User: The target is cell division protein SepF: MVKLFDSILGRSGPSSDDDYMELNLENFEGSATEDPATMYVKIATIADLKDTPRVKDEVYNGNIIIADIGRLKMDKIMFERVLKDLRDVARDVNGDIVGLGEQKYVVITPMSVKVSREKIGGGL

The starting minibinder is: SVILEVKVKNHKEAPIFLALLRAAEVNYREQLAALRRAGASEEAIERLEREHMREIHRIIDRFLARARRNGNFRARRSH

Here is the predicted structure of the unmutated complex.
Amino acid sequence: MVKLFDSILGRSGPSSDDDYMELNLENFEGSATEDPATMYVKIATIADLKDTPRVKDEVYNGNIIIADIGRLKMDKIMFERVLKDLRDVARDVNGDIVGLGEQKYVVITPMSVKVSREKIGGGL
Amino acid sequence: SVILEVKVKNHKEAPIFLALLRAAEVNYREQLAALRRAGASEEAIERLEREHMREIHRIIDRFLARARRNGNFRARRSH
């Protein structure tokens, strides 16, 4: 995954055109955003239980976390402790936690996104 | 750990992205259940898993690429 990340970094910055500005001006670039509820999607790696406090803080801050938990390997005890910790934070914020594939990724969402997903059929 | 960040400028971008991931996961789980009911080999199940992970990565890559084009992508070290 690092290679994908590096290629994207090589083109960071400019808006449209040949703007000589490389500033990320929130209000100017996203003038219609109002950004009253700035939200991030963050990708993190969890290799042991000590990595979970940071991930939990991000969810408490209203962000979506995609956690790569593949490095937990075959340590069943550590894996279950991490999952319990992540389930607890999802519950605390009234959000959601979903596994992707066979224990490769876990997605943790805040409450605002959970409500949106439950309306997929109507788009409401 | 390394954290990649995408700022969500449109409040619908994140729900749409997550809906795509969820739809892929639901489809995978249905296909897996069908293979198990049919008594499929471990090799067939592993192939399905690999195909699913490629689909998940494609969805993520498209989201990140769109964020990069829109100037909403940042790479941050955790901590």
């Amino acid at each position: 995954m690092v290679k994908l990340f590096d290629s994207i970094l090589g083109r960071s910055g400019p808006s449209s055109d040949d703007d000589y500005m490389e500033l990320n001006l929130e209000n100017f670039e996203g003038s219609a955003t109002e950004d009253p509820a700035t939200m991030y999607v963050k990708i993190a790696t969890i290799a042991d239980l000590k990595d979970t406090p940071r991930v939990k803080d991000e969810v408490y801050n209203g962000n979506i976390i995609i956690a790569d938990i593949g490095r937990l390997k075959m340590d069943k005890i550590m894996f279950e402790r991490v999952l319990k910790d992540l389930r607890d934070v999802a519950r605390d914020v009234n959000g959601d936690i979903v596994g992707l594939g066979e224990q490769k990724y876990v997605v943790i969402t805040p409450m605002s996104v959970k409500v949106s997903r439950e309306k997929i059929g109507g788009g409401l | 750990s390394v954290i990649l960040e995408v700022k969500v400028k449109n409040h619908k971008e994140a729900p749409i992205f997550l809906a795509l991931l969820r739809a892929a996961e639901v489809n995978y789980r249905e296909q897996l259940a069908a293979l198990r009911r049919a008594g499929a080999s471990e090799e067939a199940i592993e192939r399905l898993e690999r195909e699913h992970m490629r689909e998940i990565h494609r969805i993520i890559d498209r989201f990140l690429a769109r964020a990069r084009r829109n100037g909403n992508f940042r790479a941050r070290r955790s901590h």

Advisor: Every structure and outcome here is a prediction, and none comes from measurement.

User: The first step makes the binder mutations Lys9→Thr and Ala23→Ser. Loop residue Lys9 forms a salt bridge with target Glu29, while Ala23, in the first helix, has no lasting contact. What happens?

Advisor: The pair is predicted to improve binding greatly, and this becomes the working design. Neither new residue holds a steady contact, but the binder shifts and its Val2 meets target Arg54. The contacts do not reveal which mutation matters.

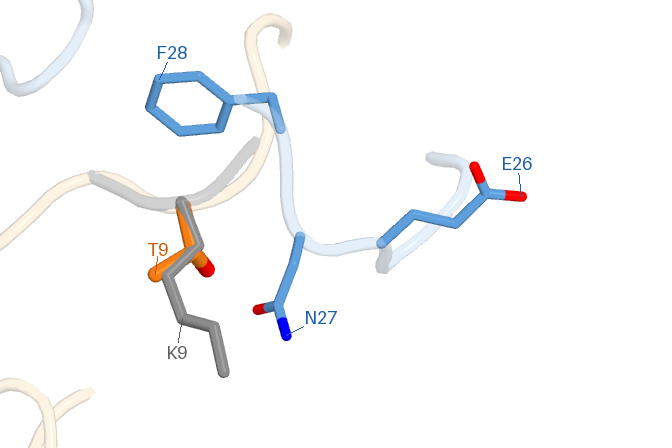
Lys9→Thr near target Glu26, Asn27 and Phe28, with the old side chain gray, the new one orange and target residues blue. Here and below, any dashes link polar atoms that lie close in one sampled model; the text follows the consensus of the predictions, so the two can differ.

User: What about His11→Met, at a loop position with no regular partner on the target?

Advisor: It ranks about level, so His11 stays. Methionine finds no partner either, which may explain the tie, although binder Asp61 now reaches target Leu4.

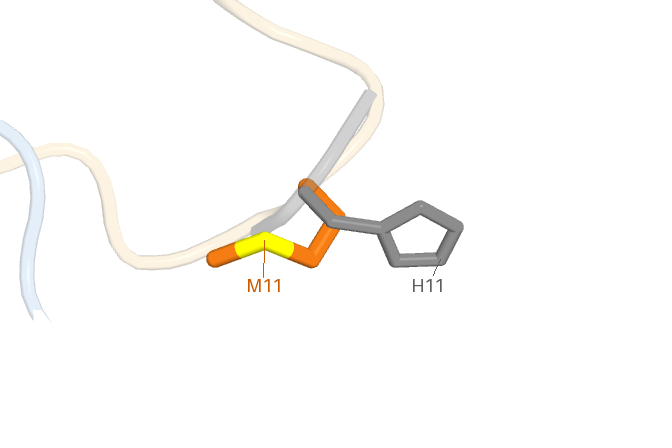
His11→Met, with no target residue close enough to draw.

User: Next come Glu13→Tyr and Arg29→Trp in the first helix. Glu13 has no stable contact, and Arg29 grazes target Gly99, Gly121 and Gly123.

Advisor: The predicted loss is large, and both are dropped. The binder cannot be placed reliably. Tryptophan may be too bulky beside those glycines, but neither mutation is tested alone.

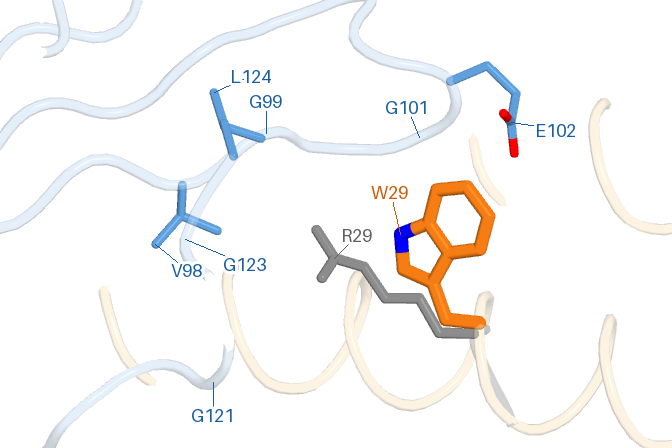
Arg29→Trp near target Gly99, Gly121 and Gly123.

User: And Ile60→Met? This isoleucine in the second helix only brushes target Ile43.

Advisor: The two are comparable by the score, and Ile60 remains. The flexible methionine reaches target Phe5, Ile66 and Tyr105, so extra contacts do not necessarily bring a predicted gain.

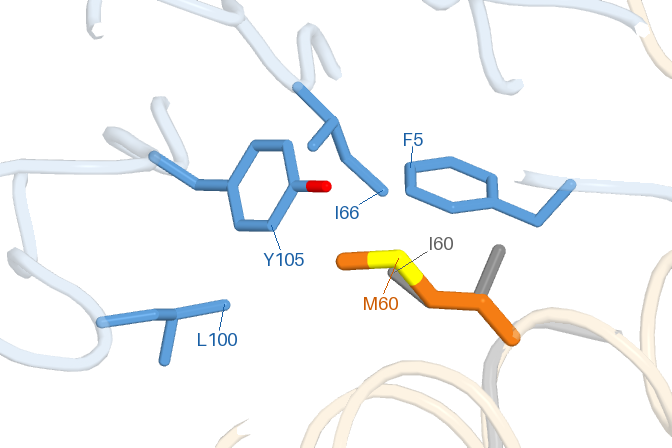
Ile60→Met among target Phe5, Ile66, Leu100 and Tyr105.

User: How do Ile3→Phe and Glu25→Val fare? Ile3, in the first strand, has packing and a backbone hydrogen bond with target Ile43. Glu25, in the first helix, rests on target Leu100 and hydrogen-bonds to the backbone of target Gly101.

Advisor: They rank far lower and are discarded. No dependable pose emerges. Valine cannot make glutamate's side-chain hydrogen bond, and phenylalanine might crowd the strand, so either could contribute.

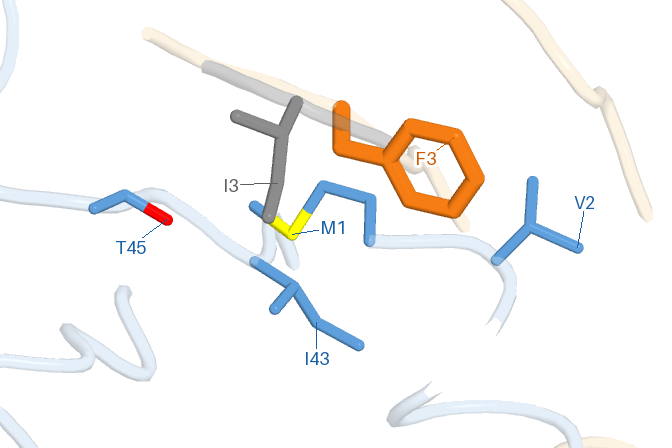
Ile3→Phe near target Ile43 and Thr45.

User: Suppose Ile3→Leu, at that same spot beside target Ile43, comes with Val2→Ser. Val2 lies against target Lys42 and Arg54.

Advisor: That is predicted to impair binding severely, so neither is kept. Ser2 only skims target Ile43, Leu3 moves to target Lys42, and binder Ser1 loses its backbone bond to target Thr45. The pairing at this end of the strand appears to loosen.

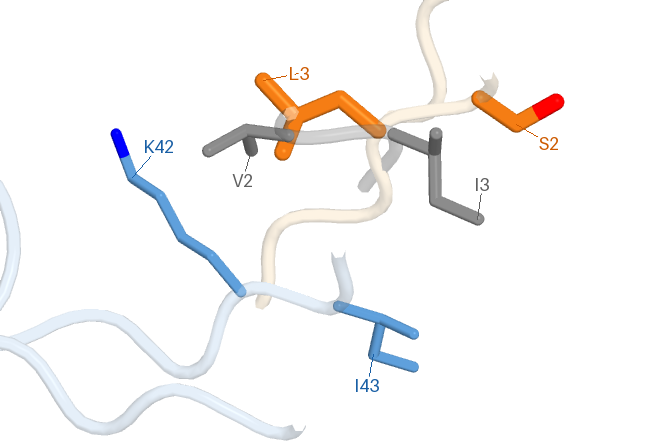
Val2→Ser and Ile3→Leu beside target Lys42 and Ile43.

User: Further along the strand, Lys7 leans on target Thr38 and Tyr40. What does Lys7→Ala do?

Advisor: It is far inferior by the score, and lysine stays. Ala7 makes a backbone bond with target Val41 and binder Thr9 with target Met39, while binder Ile3 leaves target Ile43. Lysine's long side chain may help keep the strands aligned.

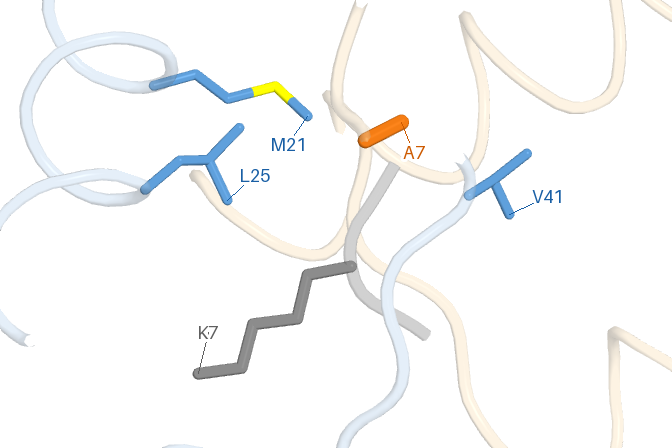
Lys7→Ala with target Met21, Leu25 and Val41.

User: The next step pairs Ser23→Asp with Glu25→Arg. Ser23 has no consistent contact, whereas Glu25 engages target Leu100 and Gly101.

Advisor: A large predicted loss rules the pair out. With no trustworthy placement, new contacts are unknown. Reversing the charge and lengthening the side chain at position 25 could disturb its fit, though Asp23 may contribute.

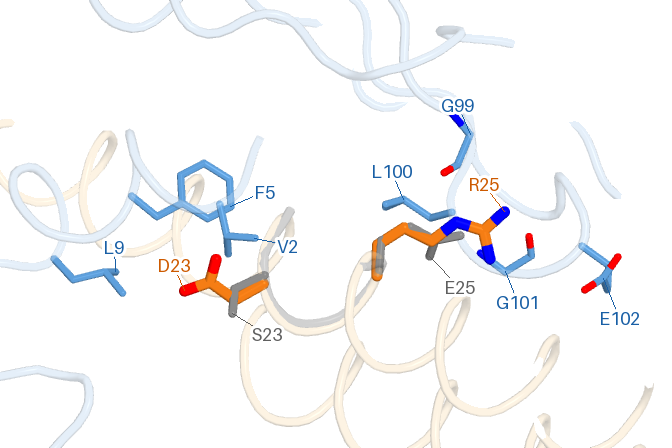
Glu25→Arg and Ser23→Asp, with target residues including Leu100, Gly101 and Glu102.

User: What of Val8→Ala with Tyr28→Leu? Val8, just past the strand, touches target Met39 and Tyr40 and shares a backbone bond with the former. Tyr28, in the first helix, covers target Gly101 and hydrogen-bonds to target Glu102.

Advisor: This variant ranks far lower and is set aside. Its pose is uncertain. Alanine offers less packing surface and leucine lacks a hydroxyl, so two separate anchors may suffer.

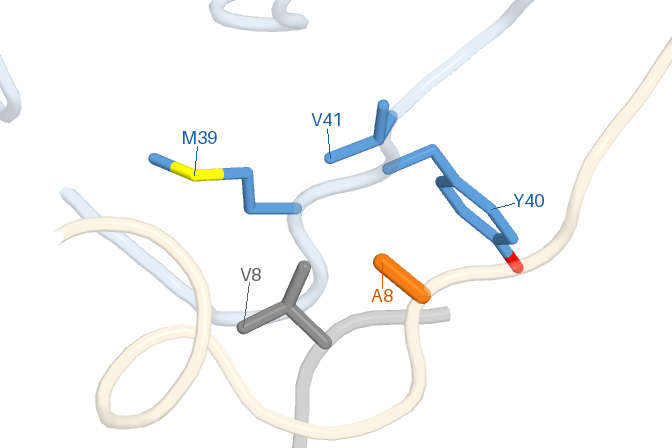
Val8→Ala beside target Met39, Tyr40 and Val41.

User: In the second helix, His52 makes glancing contact with target Gly101. How does His52→Arg compare?

Advisor: Predicted binding is essentially unchanged, and His52 is retained. Arginine settles against target Gly101, while the binder's first strand gains some contacts and loses others, perhaps an even trade.

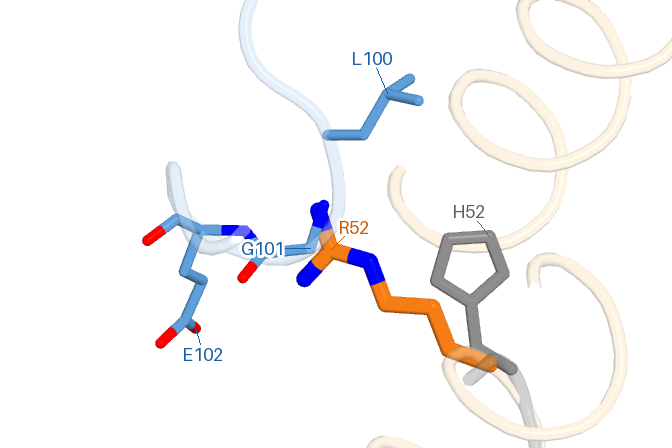
His52→Arg near target Leu100, Gly101 and Glu102.

User: What about Glu25→Met alone, at the contact with target Leu100 and Gly101?

Advisor: It is predicted to impair binding sharply, so glutamate stays. No convincing pose is found. Methionine has length but no carboxylate, which suggests that packing alone is insufficient here and fits the earlier valine and arginine results.

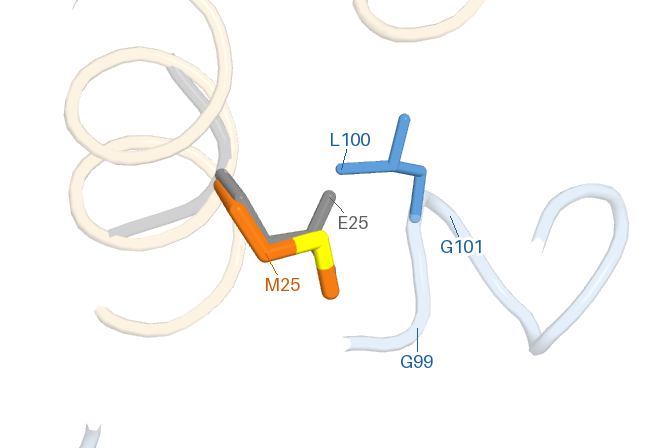
Glu25→Met beside target Gly99, Leu100 and Gly101.

User: Arg62, in the second helix, has no persistent target contact. What follows from Arg62→Trp?

Advisor: It ranks lower and is not adopted. Tryptophan gains no steady partner, and the contacts do not explain the decline.

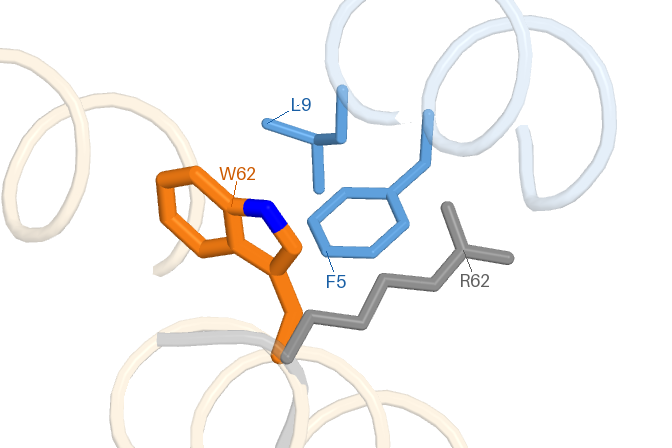
Arg62→Trp with target Phe5 and Leu9.

User: And Glu5→Met? This strand glutamate sits against target Tyr40 and Lys42, forming a salt bridge with the lysine.

Advisor: The result is far inferior by the score, so Glu5 remains. Methionine touches both residues and target Glu34 too, but cannot pair charges. The missing salt bridge is the likely cost, although binder Val2 also leaves target Arg54.

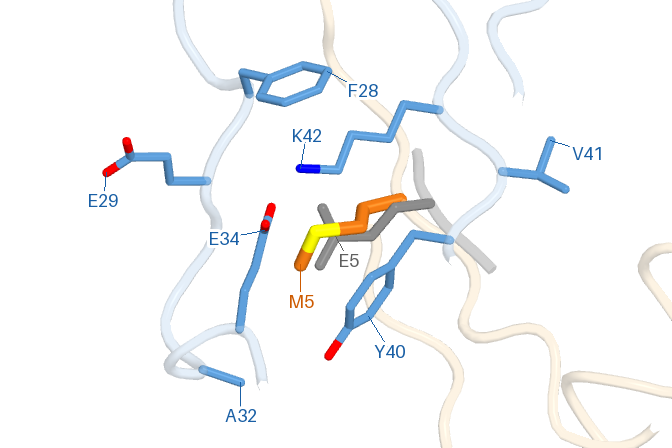
Glu5→Met near target Glu34, Tyr40 and Lys42.

User: Another step combines Leu4→Asn and Lys12→Glu. Leu4 meets target Ile43 through packing and a backbone bond, while Lys12, in the first helix, has no fixed partner.

Advisor: Together they give a predicted loss and are left behind. Asn4 keeps the backbone bond without the packing, and Glu12 stays unengaged. A polar side chain probably suits the target's isoleucine less well, though the charge reversal could also matter.

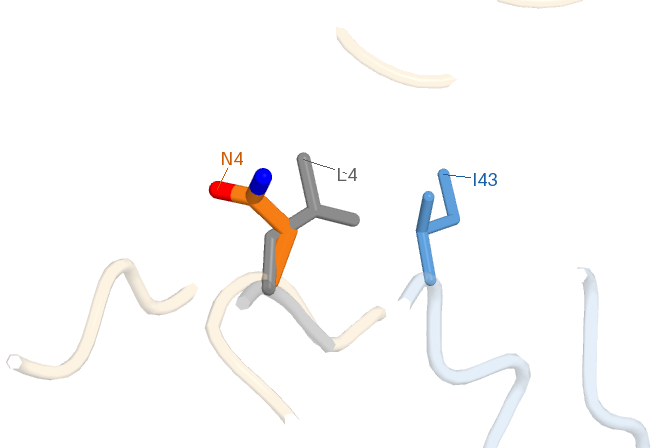
Leu4→Asn beside target Ile43.

User: How about Glu5→Tyr with Leu18→Gln? Glu5 pairs with target Lys42, and Leu18, in the first helix, nestles among target Ile64, Thr109 and Val113.

Advisor: They rank far below the working design, which stands. The binder has no credible placement. Removing a salt bridge and putting an amide on a largely hydrophobic patch are both plausible causes.

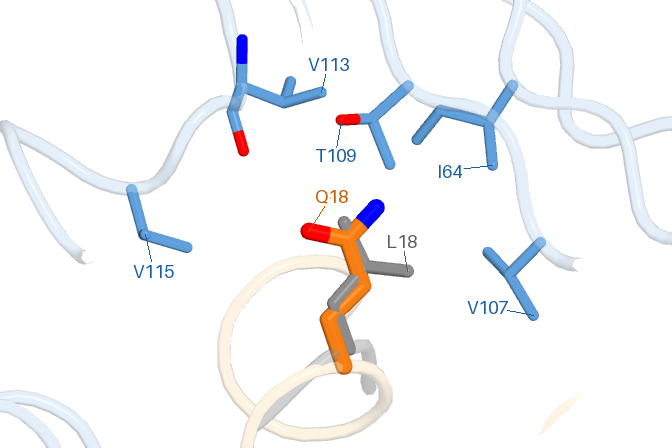
Leu18→Gln near target Ile64, Thr109 and Val113.

User: What happens with Arg66→Gln, at a second-helix position lacking steady contact?

Advisor: There is no appreciable predicted change, and Arg66 stays. Glutamine is likewise unengaged, so the interface probably depends little on this position.

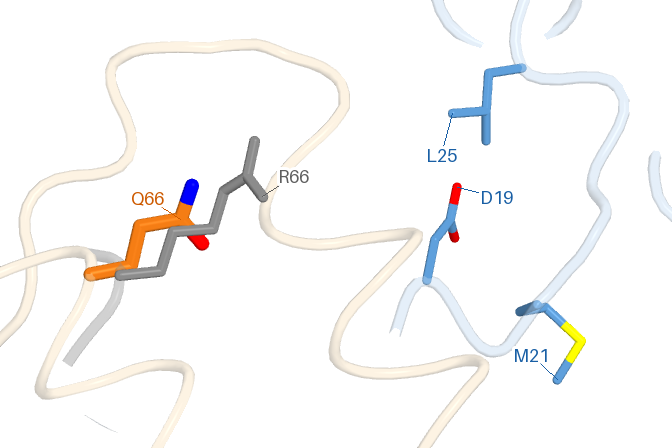
Arg66→Gln with target Asp19, Met21 and Leu25.

User: In the first helix, Arg22 lies against target Glu118 and forms a salt bridge with it. What does Arg22→Val do?

Advisor: It is superior by the score and joins the working design. Valine contacts target Val115, and this compact hydrophobic pairing may outweigh the salt bridge. The shift also separates binder Val2 from target Arg54 and binder Tyr28 from target Gly101.

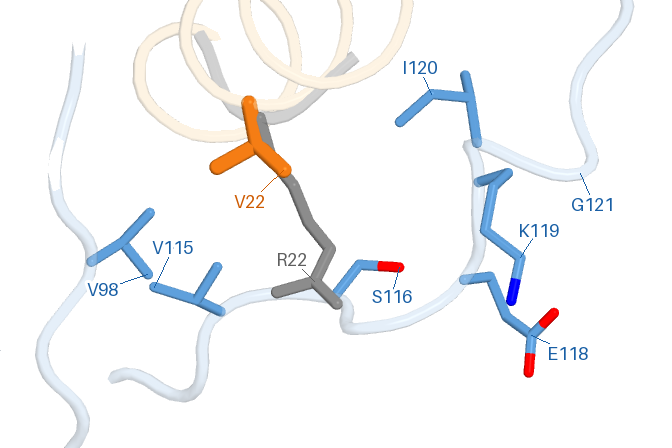
Arg22→Val near target Val115, Glu118 and Ile120.

User: Next are Lys7→Tyr and Tyr28→Asn. Lys7 now rests on target Tyr40, and Tyr28 hydrogen-bonds to target Glu102.

Advisor: The predicted loss is large, and neither carries forward. Tyr7 still meets target Tyr40, but Asn28 has no lasting contact, perhaps being too short. Binder Leu4 also loses its packing with target Ile43, and binder Val8 parts from target Met39. Either mutation could be responsible.

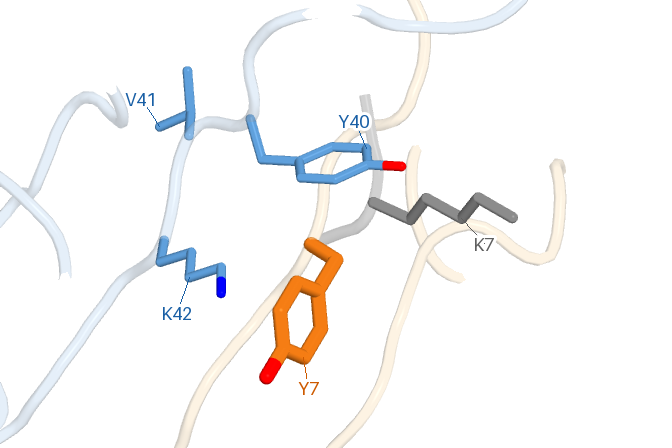
Lys7→Tyr beside target Tyr40, Val41 and Lys42.

User: And Glu25→Asp with Met53→Lys? Glu25 still holds target Leu100 and Gly101, while Met53, in the second helix, lies across target Lys104 and Tyr105.

Advisor: The pair ranks lower and is not kept. Asp25 preserves both contacts and adds a salt bridge to target Arg117, whereas Lys53 disengages. Lost methionine packing or repulsion from target Lys104 could explain this, but the shorter aspartate may play a part.

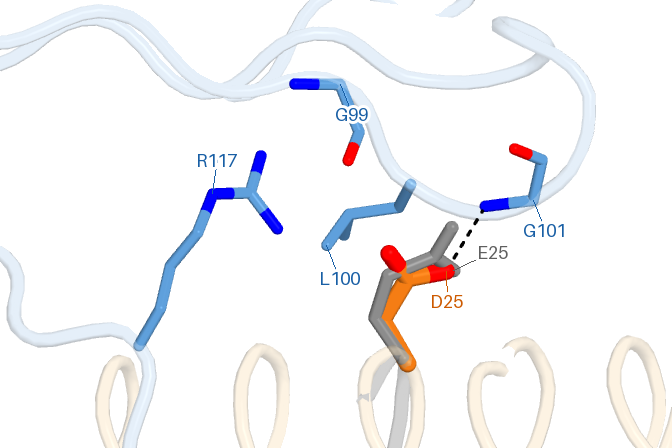
Glu25→Asp with target Leu100, Gly101 and Arg117.

User: Which design comes out best overall?

Advisor: The one carrying Lys9→Thr, Ala23→Ser and Arg22→Val, which ranks far higher than the start and has a confidently predicted interface: SVILEVKVTNHKEAPIFLALLVSAEVNYREQLAALRRAGASEEAIERLEREHMREIHRIIDRFLARARRNGNFRARRSH

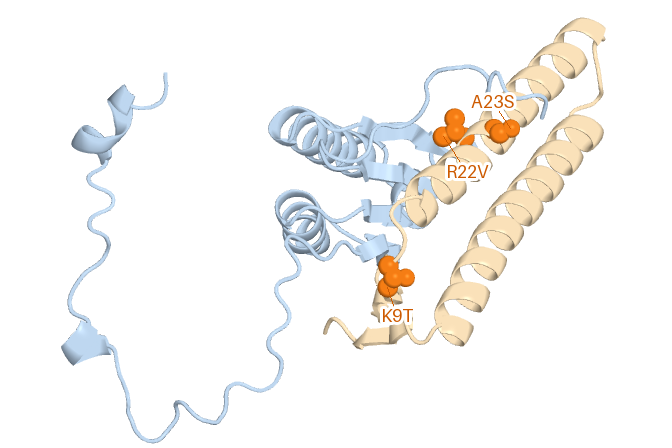
The final complex, with the target pale blue, the binder pale orange and side chains that differ from the start as orange spheres.

User: What does this target want from a binder?

Advisor: The predictions favor a strand whose backbone pairs with target Met39, Val41 and Ile43. Along it, they favor hydrophobic Leu4 and Val8, acidic Glu5 opposite target Lys42, and a long Lys7 against target Tyr40.

In the first helix, they favor a small hydrophobic residue at position 22 beside target Val115, and a carboxylate at position 25 beside target Leu100 and Gly101. The modelled interface also uses nonpolar Phe17 and Leu18 on target Ile66 and Ile64, Tyr28 reaching target Glu102, and Met53 on target Tyr105, though none of these is tested individually.

The predictions argue against trimming the strand's side chains, removing the acid at position 5 or 25 and, less certainly, making the hydrophobic contacts polar.